Interviewer: What surface does this nanobody cover on its target, a DUF3850 domain-containing protein?

Designer: A patch of loops and neighboring helices, where acidic side chains lie among hydrophobic ones. Every structure and effect here is predicted, and none is measured.

Interviewer: The target sequence is: MFRLWGKIWKDNHLLKDTVICDDSEDTRTHKIFRGLESICYEMDLGNPIWLESTVRHFKKHGKARFYQDNFIEQIDFDYLEIQVIEEDDE

The starting nanobody is: EVQLVESGGGVVQPGRSLRLSCAASGFTISNYVMHWVRQAPGKGLEWIGNIRKDGRTKYNPSLKSLVTISRDDSTNTLYLQMNSLRAEDTAIYYCARDSFYIYNFGYWGKGTLVTVSS

Predicted structure:
Amino acid sequence: MFRLWGKIWKDNHLLKDTVICDDSEDTRTHKIFRGLESICYEMDLGNPIWLESTVRHFKKHGKARFYQDNFIEQIDFDYLEIQVIEEDDE
Amino acid sequence: EVQLVESGGGVVQPGRSLRLSCAASGFTISNYVMHWVRQAPGKGLEWIGNIRKDGRTKYNPSLKSLVTISRDDSTNTLYLQMNSLRAEDTAIYYCARDSFYIYNFGYWGKGTLVTVSS
Repeated sequence: MFRLWGKIWKDNHLLKDTVICDDSEDTRTHKIFRGLESICYEMDLGNPIWLESTVRHFKKHGKARFYQDNFIEQIDFDYLEIQVIEEDDE
Repeated sequence: EVQLVESGGGVVQPGRSLRLSCAASGFTISNYVMHWVRQAPGKGLEWIGNIRKDGRTKYNPSLKSLVTISRDDSTNTLYLQMNSLRAEDTAIYYCARDSFYIYNFGYWGKGTLVTVSS
């Protein structure tokens, strides 16, 4: 089962989190984007933009972080972080 | 092709109200988070608020009592109602659709100018 963890951070404190599960037949990339959309819906946020730095960080550290520059809307936290915590077919 | 066209801008007197429209084509606005953003002369972008797929709205706390965002799904049109306008509300007003793609800042209209002047 694919599982994606979403976390809201401010001043090094975890303010809230959620885990999205996806057992559908689909690509990892589609599951990441769909999971991110679900996390944002639950967190009362619009979808953030993946910048080059966001993609680079994800490839290097296995986590994507979305700061104010990644959102059209004004945010009152430091960043939203997503992390794949379970992969399909293990 | 995705297009957003803002309208309803112009010169208005202080204290008056104004409703801006954003006509969307190439997509259904109720399937996306839609935003209003403005840029005053010589200043950066200021987020006004959004409306989510389920119709919930969220506003910039500094503007919350002065603005209302709504949409009409039958005409695929987004609205911004502004009340008690002041000179500091002079800006170009943009509507924007959320991004779904990497390296994409979303789809933005060309903007409509609102000038608040006696």

Numbering runs sequentially along each chain, without an antibody scheme. If the binder carried Y to N at position 103, in CDR3, would binding get stronger?

Designer: No, predicted binding stays about the same. Asparagine keeps the backbone hydrogen bond with target W50 and loses packing against L51 and V55. A new bond to the target's E52 backbone may compensate. The working design keeps tyrosine.

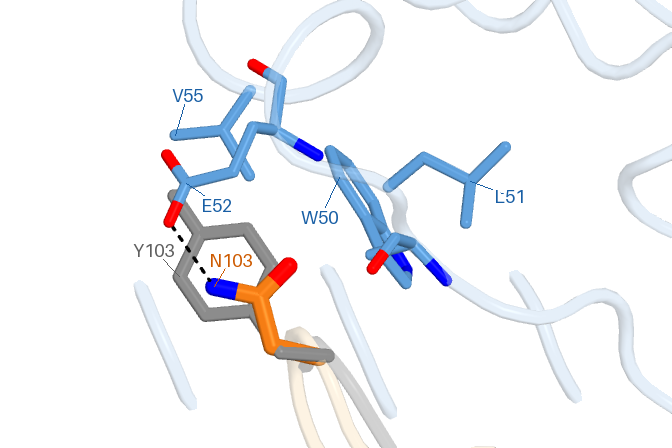
Y to N at position 103, with the old side chain gray, the new one orange, and target W50, L51, E52 and V55 blue. Each close-up shows one of several predicted models, with close polar atoms joined by dashes; the text counts only contacts that most of the models share.

Interviewer: How does R to Y at position 52, in CDR2, change binding?

Designer: It sharply erodes predicted binding. Arginine forms a salt bridge with target D44, which neutral tyrosine cannot replace. The mutant has no reliable modelled placement, so its contacts are unknown.

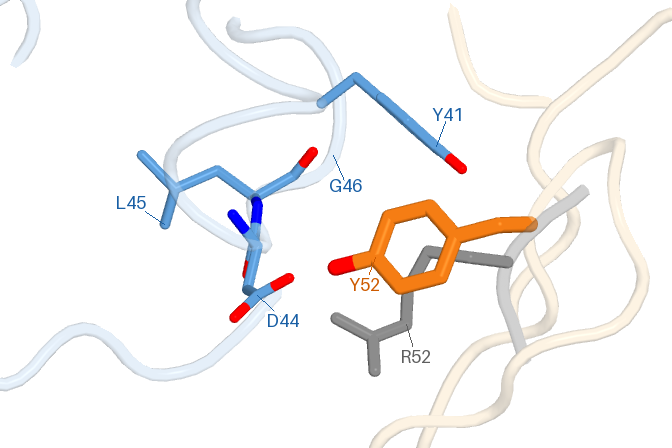
R to Y at position 52, with target Y41, D44, L45 and G46.

Interviewer: What's the likely effect of I to L at position 102, in CDR3?

Designer: No real change is predicted. Both hydrophobic side chains rest against target F33 and W50, and leucine also reaches V55, without evident benefit. Isoleucine stays.

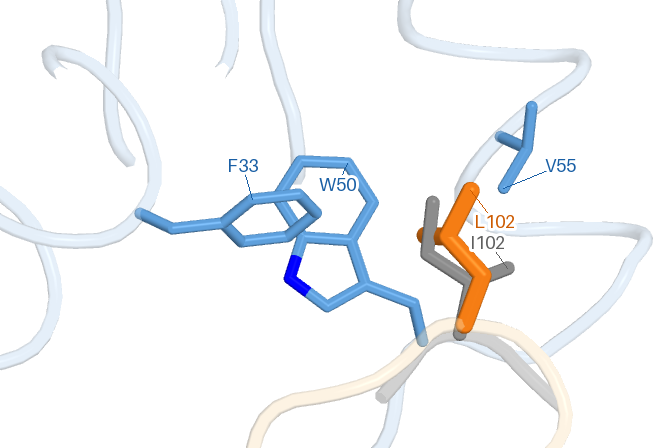
I to L at position 102, with target F33, W50 and V55.

Interviewer: Would I to G at position 102 tighten or loosen the grip?

Designer: Neither, in the prediction. Isoleucine's packing disappears, but glycine bonds to the target's W50 backbone in place of binder Y103, which also leaves target L51 and E52. Binder Y101 and Y103 now meet target F33, so rearrangement may offset the loss. The mutation isn't kept.

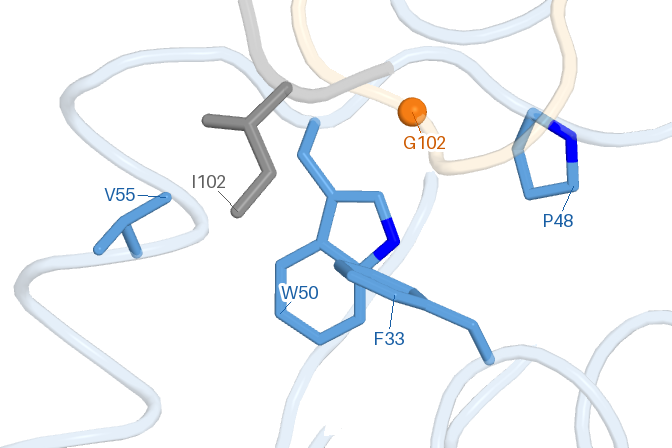
I to G at position 102, with target F33, P48, W50 and V55.

Interviewer: Would D to S at position 54, in CDR2, be a gain or a loss?

Designer: Neither one, as modelled. Aspartate hydrogen-bonds to target Y41, while serine finds no lasting contact, suggesting that this bond contributes little. Aspartate remains.

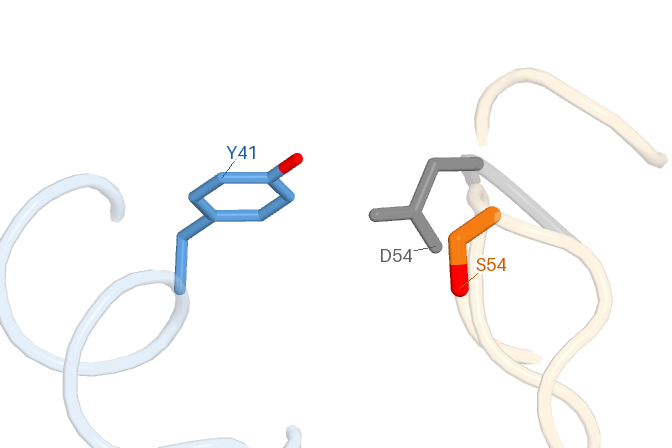
D to S at position 54, with target Y41.

Interviewer: With V to I at position 33, in CDR1, would binding get stronger?

Designer: Yes, it is predicted to strengthen, and this mutant becomes the working design. Valine sits against target G46, while the larger isoleucine only grazes L45 and G46. Those contacts don't explain the gain.

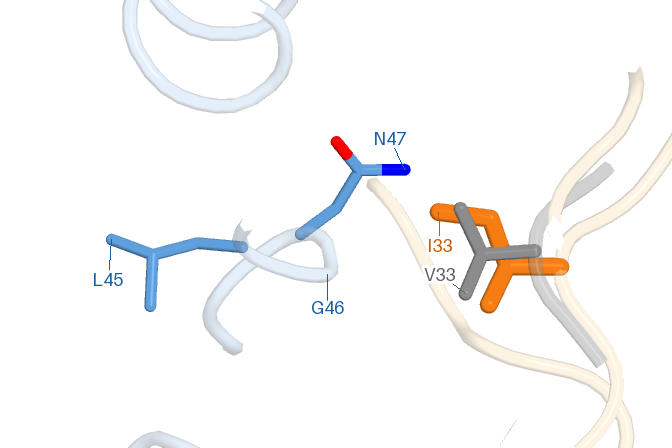
V to I at position 33, with target L45, G46 and N47.

Interviewer: Briefly, how does I to Y at position 33 change binding?

Designer: It weakens modelled binding, although tyrosine packs more fully against target L45 and G46 and hydrogen-bonds to the L45 backbone. Accommodating a ring here may cost more than those contacts return.

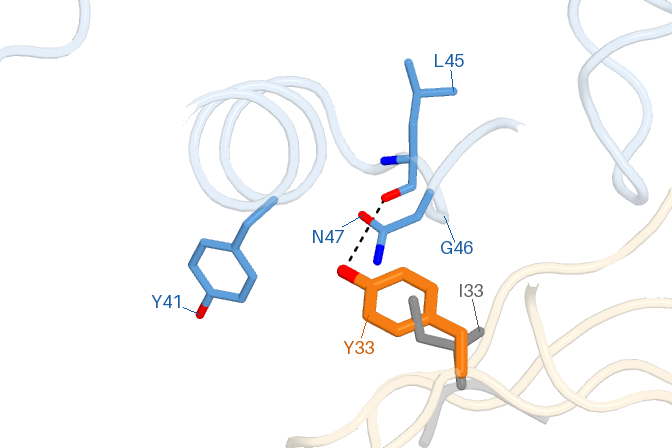
I to Y at position 33, with target Y41, L45, G46 and N47.

Interviewer: What should we expect from I to H at position 33?

Designer: A large predicted loss. Histidine lies against target G46 without isoleucine's light touch on L45, and binder R56 gains a salt bridge to target D44. The contacts leave the loss unclear, though a polar ring may suit this spot poorly.

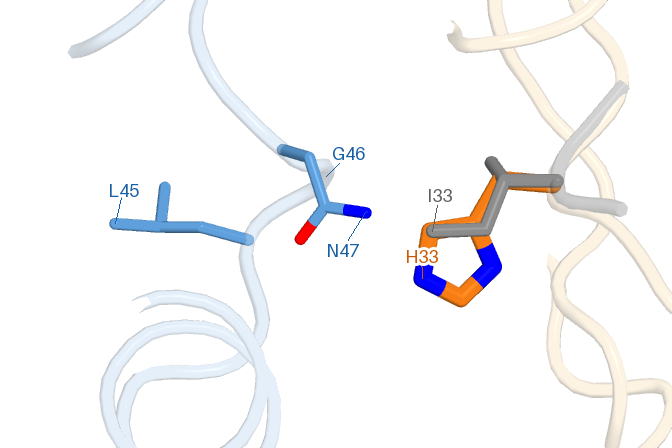
I to H at position 33, with target L45, G46 and N47.

Interviewer: Would F to M at position 100, in CDR3, tighten or loosen the grip?

Designer: Tighten it, by prediction, so methionine joins I33 in the working design. Phenylalanine contacts target F33, E37 and N47; methionine keeps these and adds L36. Binder Y101 also gains a backbone bond with target W50. A flexible chain may settle here better than a rigid ring.

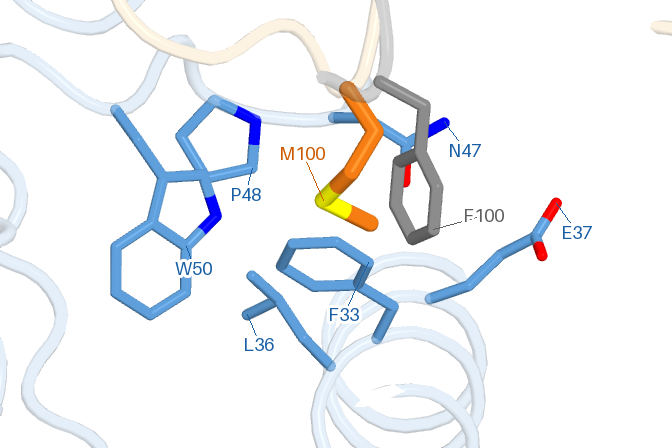
F to M at position 100, with target F33, L36, E37 and N47.

Interviewer: Is Y to F at position 101, also in CDR3, a gain or a loss?

Designer: A computed loss. Removing the hydroxyl leaves the backbone bond with target W50 intact, so the contacts offer no explanation.

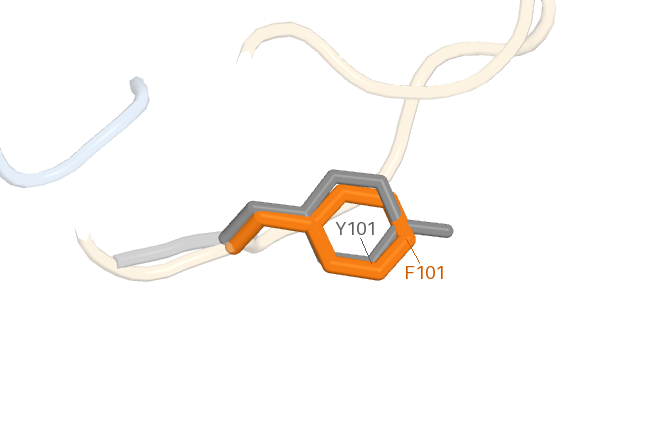
Y to F at position 101, with no target residue close enough to draw.

Interviewer: If the binder carried M to V at position 100, would it bind more strongly?

Designer: No, predicted binding weakens greatly. Valine loses target L36 and E37 and only brushes F33 and N47, probably because it is too short. The backbone bond between binder Y101 and target W50 also goes.

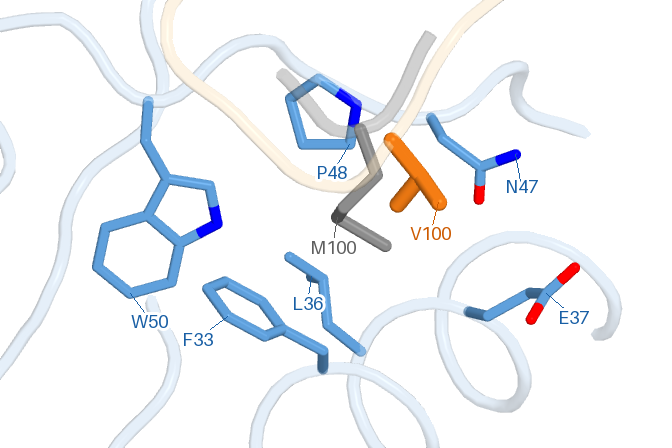
M to V at position 100, with target F33, L36, E37 and N47.

Interviewer: What does Y to W at position 103 do to binding?

Designer: It severely erodes predicted binding. Tryptophan still meets target E52 and V55, but loses L51 and the backbone bond with W50. Both tyrosine and asparagine make that bond, so the larger ring may push the backbone out of position.

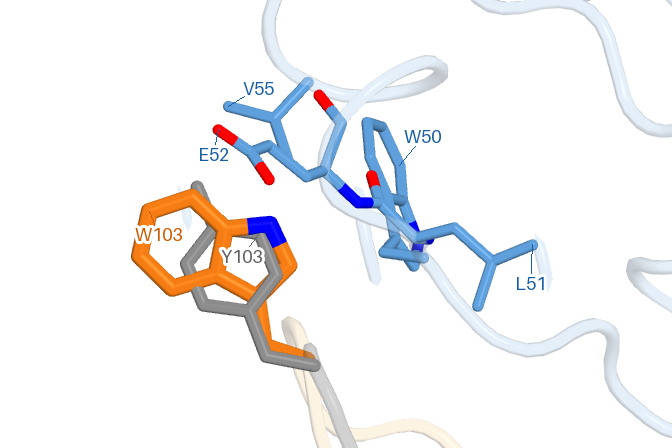
Y to W at position 103, with target W50, L51, E52 and V55.

Interviewer: What's the likely effect of I to G at position 102 in the present working design?

Designer: A large loss is predicted. Glycine again trades packing against target F33 and W50 for a backbone bond. This time binder M100 loses target F33, and binder D98 loses contacts with target N47. The mutation was neutral earlier, so the loop carrying methionine may depend more on isoleucine's support.

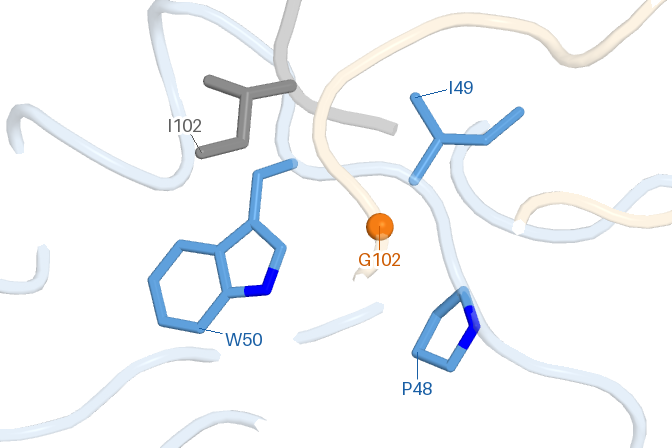
I to G at position 102, with the old binder laid onto the new pose beside target P48, I49 and W50.

Interviewer: Would Y to Q at position 101 tighten or loosen the hold?

Designer: Loosen it, as modelled. The backbone bond with target W50 again survives. Since phenylalanine also falls short, ring and hydroxyl may both matter in ways the contacts don't show.

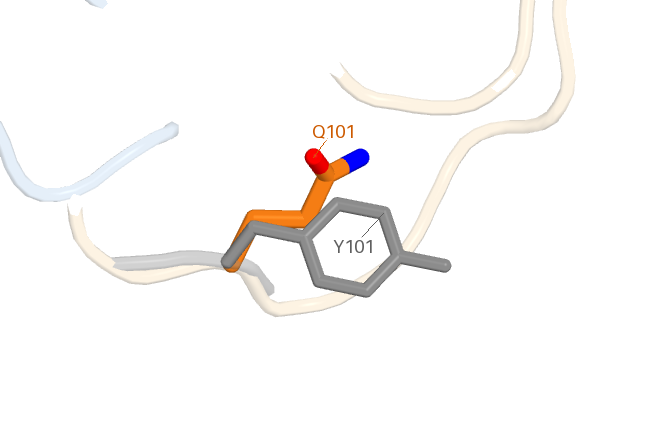
Y to Q at position 101, with no target residue near enough to show.

Interviewer: Would R to E at position 52 be a gain or a loss?

Designer: A large predicted loss, with no dependable bound arrangement. Glutamate puts a negative charge where arginine pairs with target D44, so repulsion is plausible. Tyrosine's result suggests that losing the salt bridge is already costly.

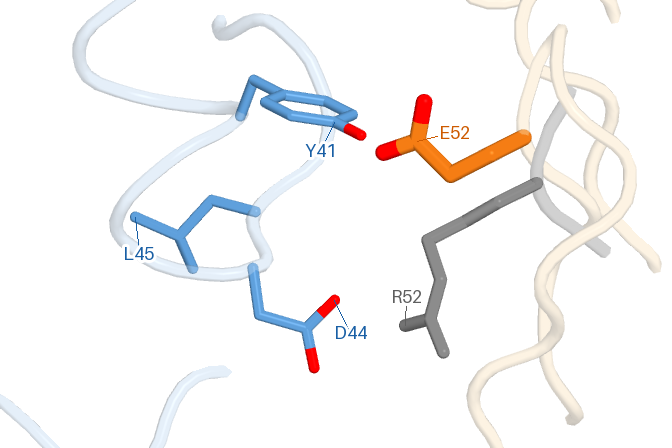
R to E at position 52, with target Y41, D44 and L45.

Interviewer: Would M to R at position 100 make binding stronger?

Designer: No, it is expected to become far weaker. Arginine forms a salt bridge with target E37 but gives up methionine's packing, and binder Y101 and Y103 both lose their backbone bonds with target W50. One charge pair apparently cannot repay that.

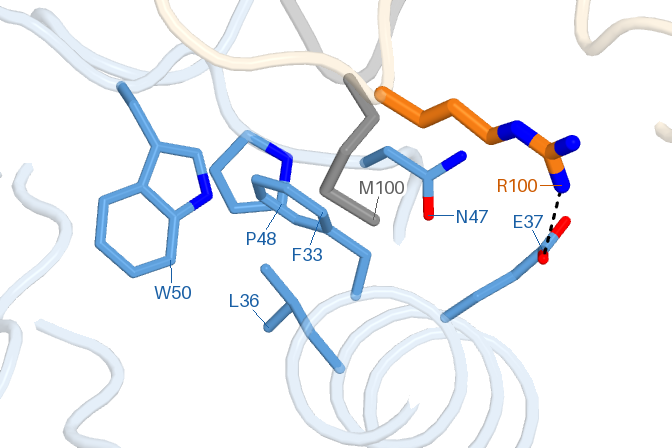
M to R at position 100, with target F33, L36, E37 and W50.

Interviewer: How does I to T at position 102 affect binding?

Designer: It cuts predicted binding steeply. Isoleucine nestles against target F33 and W50, whereas the smaller, polar threonine only skims I49 and W50. Binder M100 also loses target F33, L36 and E37, again suggesting that positions 100 and 102 work together.

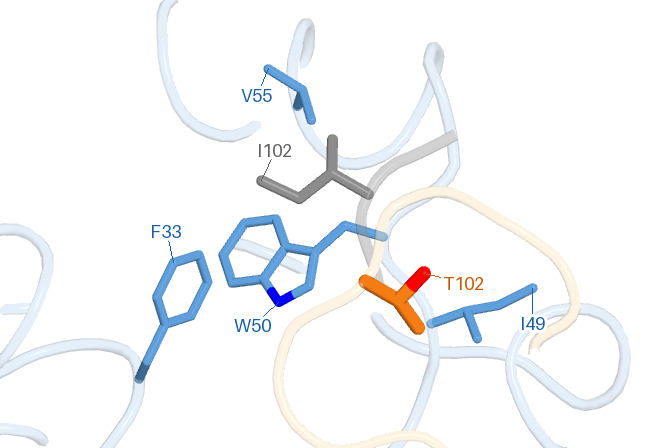
I to T at position 102, with target F33, I49, W50 and V55.

Interviewer: What's the likely effect of K to R at position 58, in CDR2?

Designer: A loss is predicted. Arginine preserves lysine's salt bridge with target E73 and bond to the D44 backbone, and adds a bond to the target's Q74 backbone. The contacts don't account for the decline.

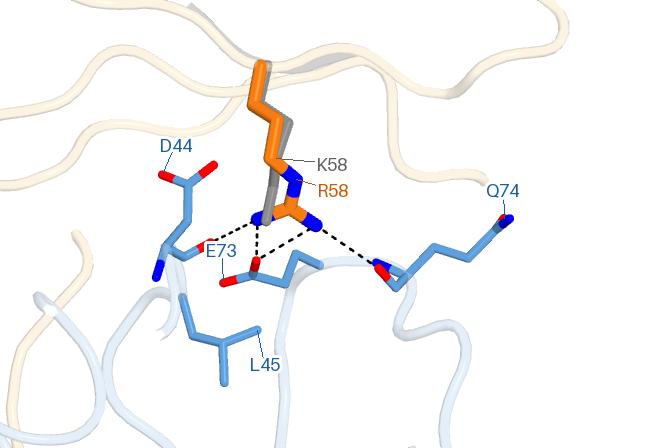
K to R at position 58, with target D44, L45, E73 and Q74.

Interviewer: Would S to G at position 99, in CDR3, tighten or loosen the grip?

Designer: Tighten it, according to the prediction, and glycine enters the working design. Both residues make only glancing contact with target N47 and P48. Glycine's backbone freedom might help the loop settle, but the contacts don't establish that.

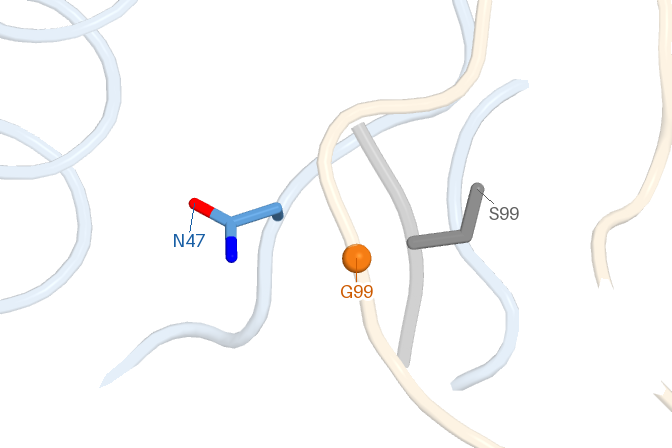
S to G at position 99, with target N47.

Interviewer: Which design comes out best overall?

Designer: The one combining V to I at position 33, S to G at position 99 and F to M at position 100. Its predicted binding is far better than the starting design's, and its interface is modelled with confidence.

Its sequence is: EVQLVESGGGVVQPGRSLRLSCAASGFTISNYIMHWVRQAPGKGLEWIGNIRKDGRTKYNPSLKSLVTISRDDSTNTLYLQMNSLRAEDTAIYYCARDGMYIYNFGYWGKGTLVTVSS

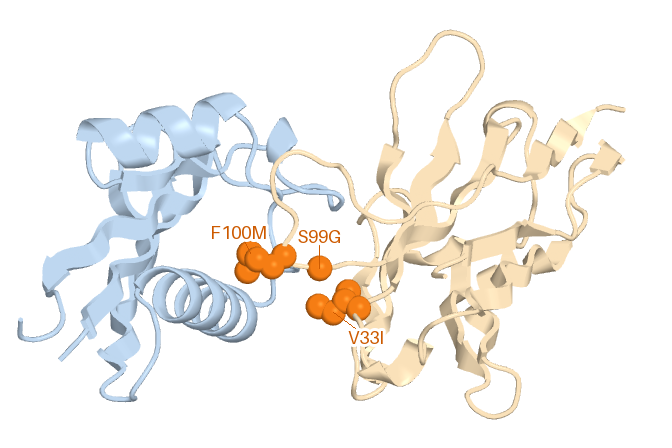
The whole final complex, with the target pale blue, the binder pale orange, and side chains that differ from the start as orange spheres.

Interviewer: So what does this target want from a binder?

Designer: The predictions favor a CDR3 that pairs its backbone with target W50 and covers the nearby hydrophobic surface. On the binder, that means flexible, nonpolar methionine at 100, glycine at 99, tyrosine at 101 and a hydrophobic side chain such as isoleucine at 102. Tyrosine suits 103, although asparagine does about as well in the starting design. Outside CDR3, they favor aliphatic isoleucine at 33, with arginine at 52 and lysine at 58 facing the target's acidic D44 and E73.

Other modelled contacts remain untested by mutation. Binder H35, W47 and W108 gather around target I72, binder F105 covers target I49 and L51, and binder K53 pairs with target E37.

The predictions argue against polar rings at binder position 33, losing the positive charge at 52, arginine at 58, valine or arginine at 100, phenylalanine or glutamine at 101, and tryptophan at 103. With I33 and M100 in the binder, they also disfavor small or polar residues at 102, so a mutation tolerated in one design needs checking again in the next.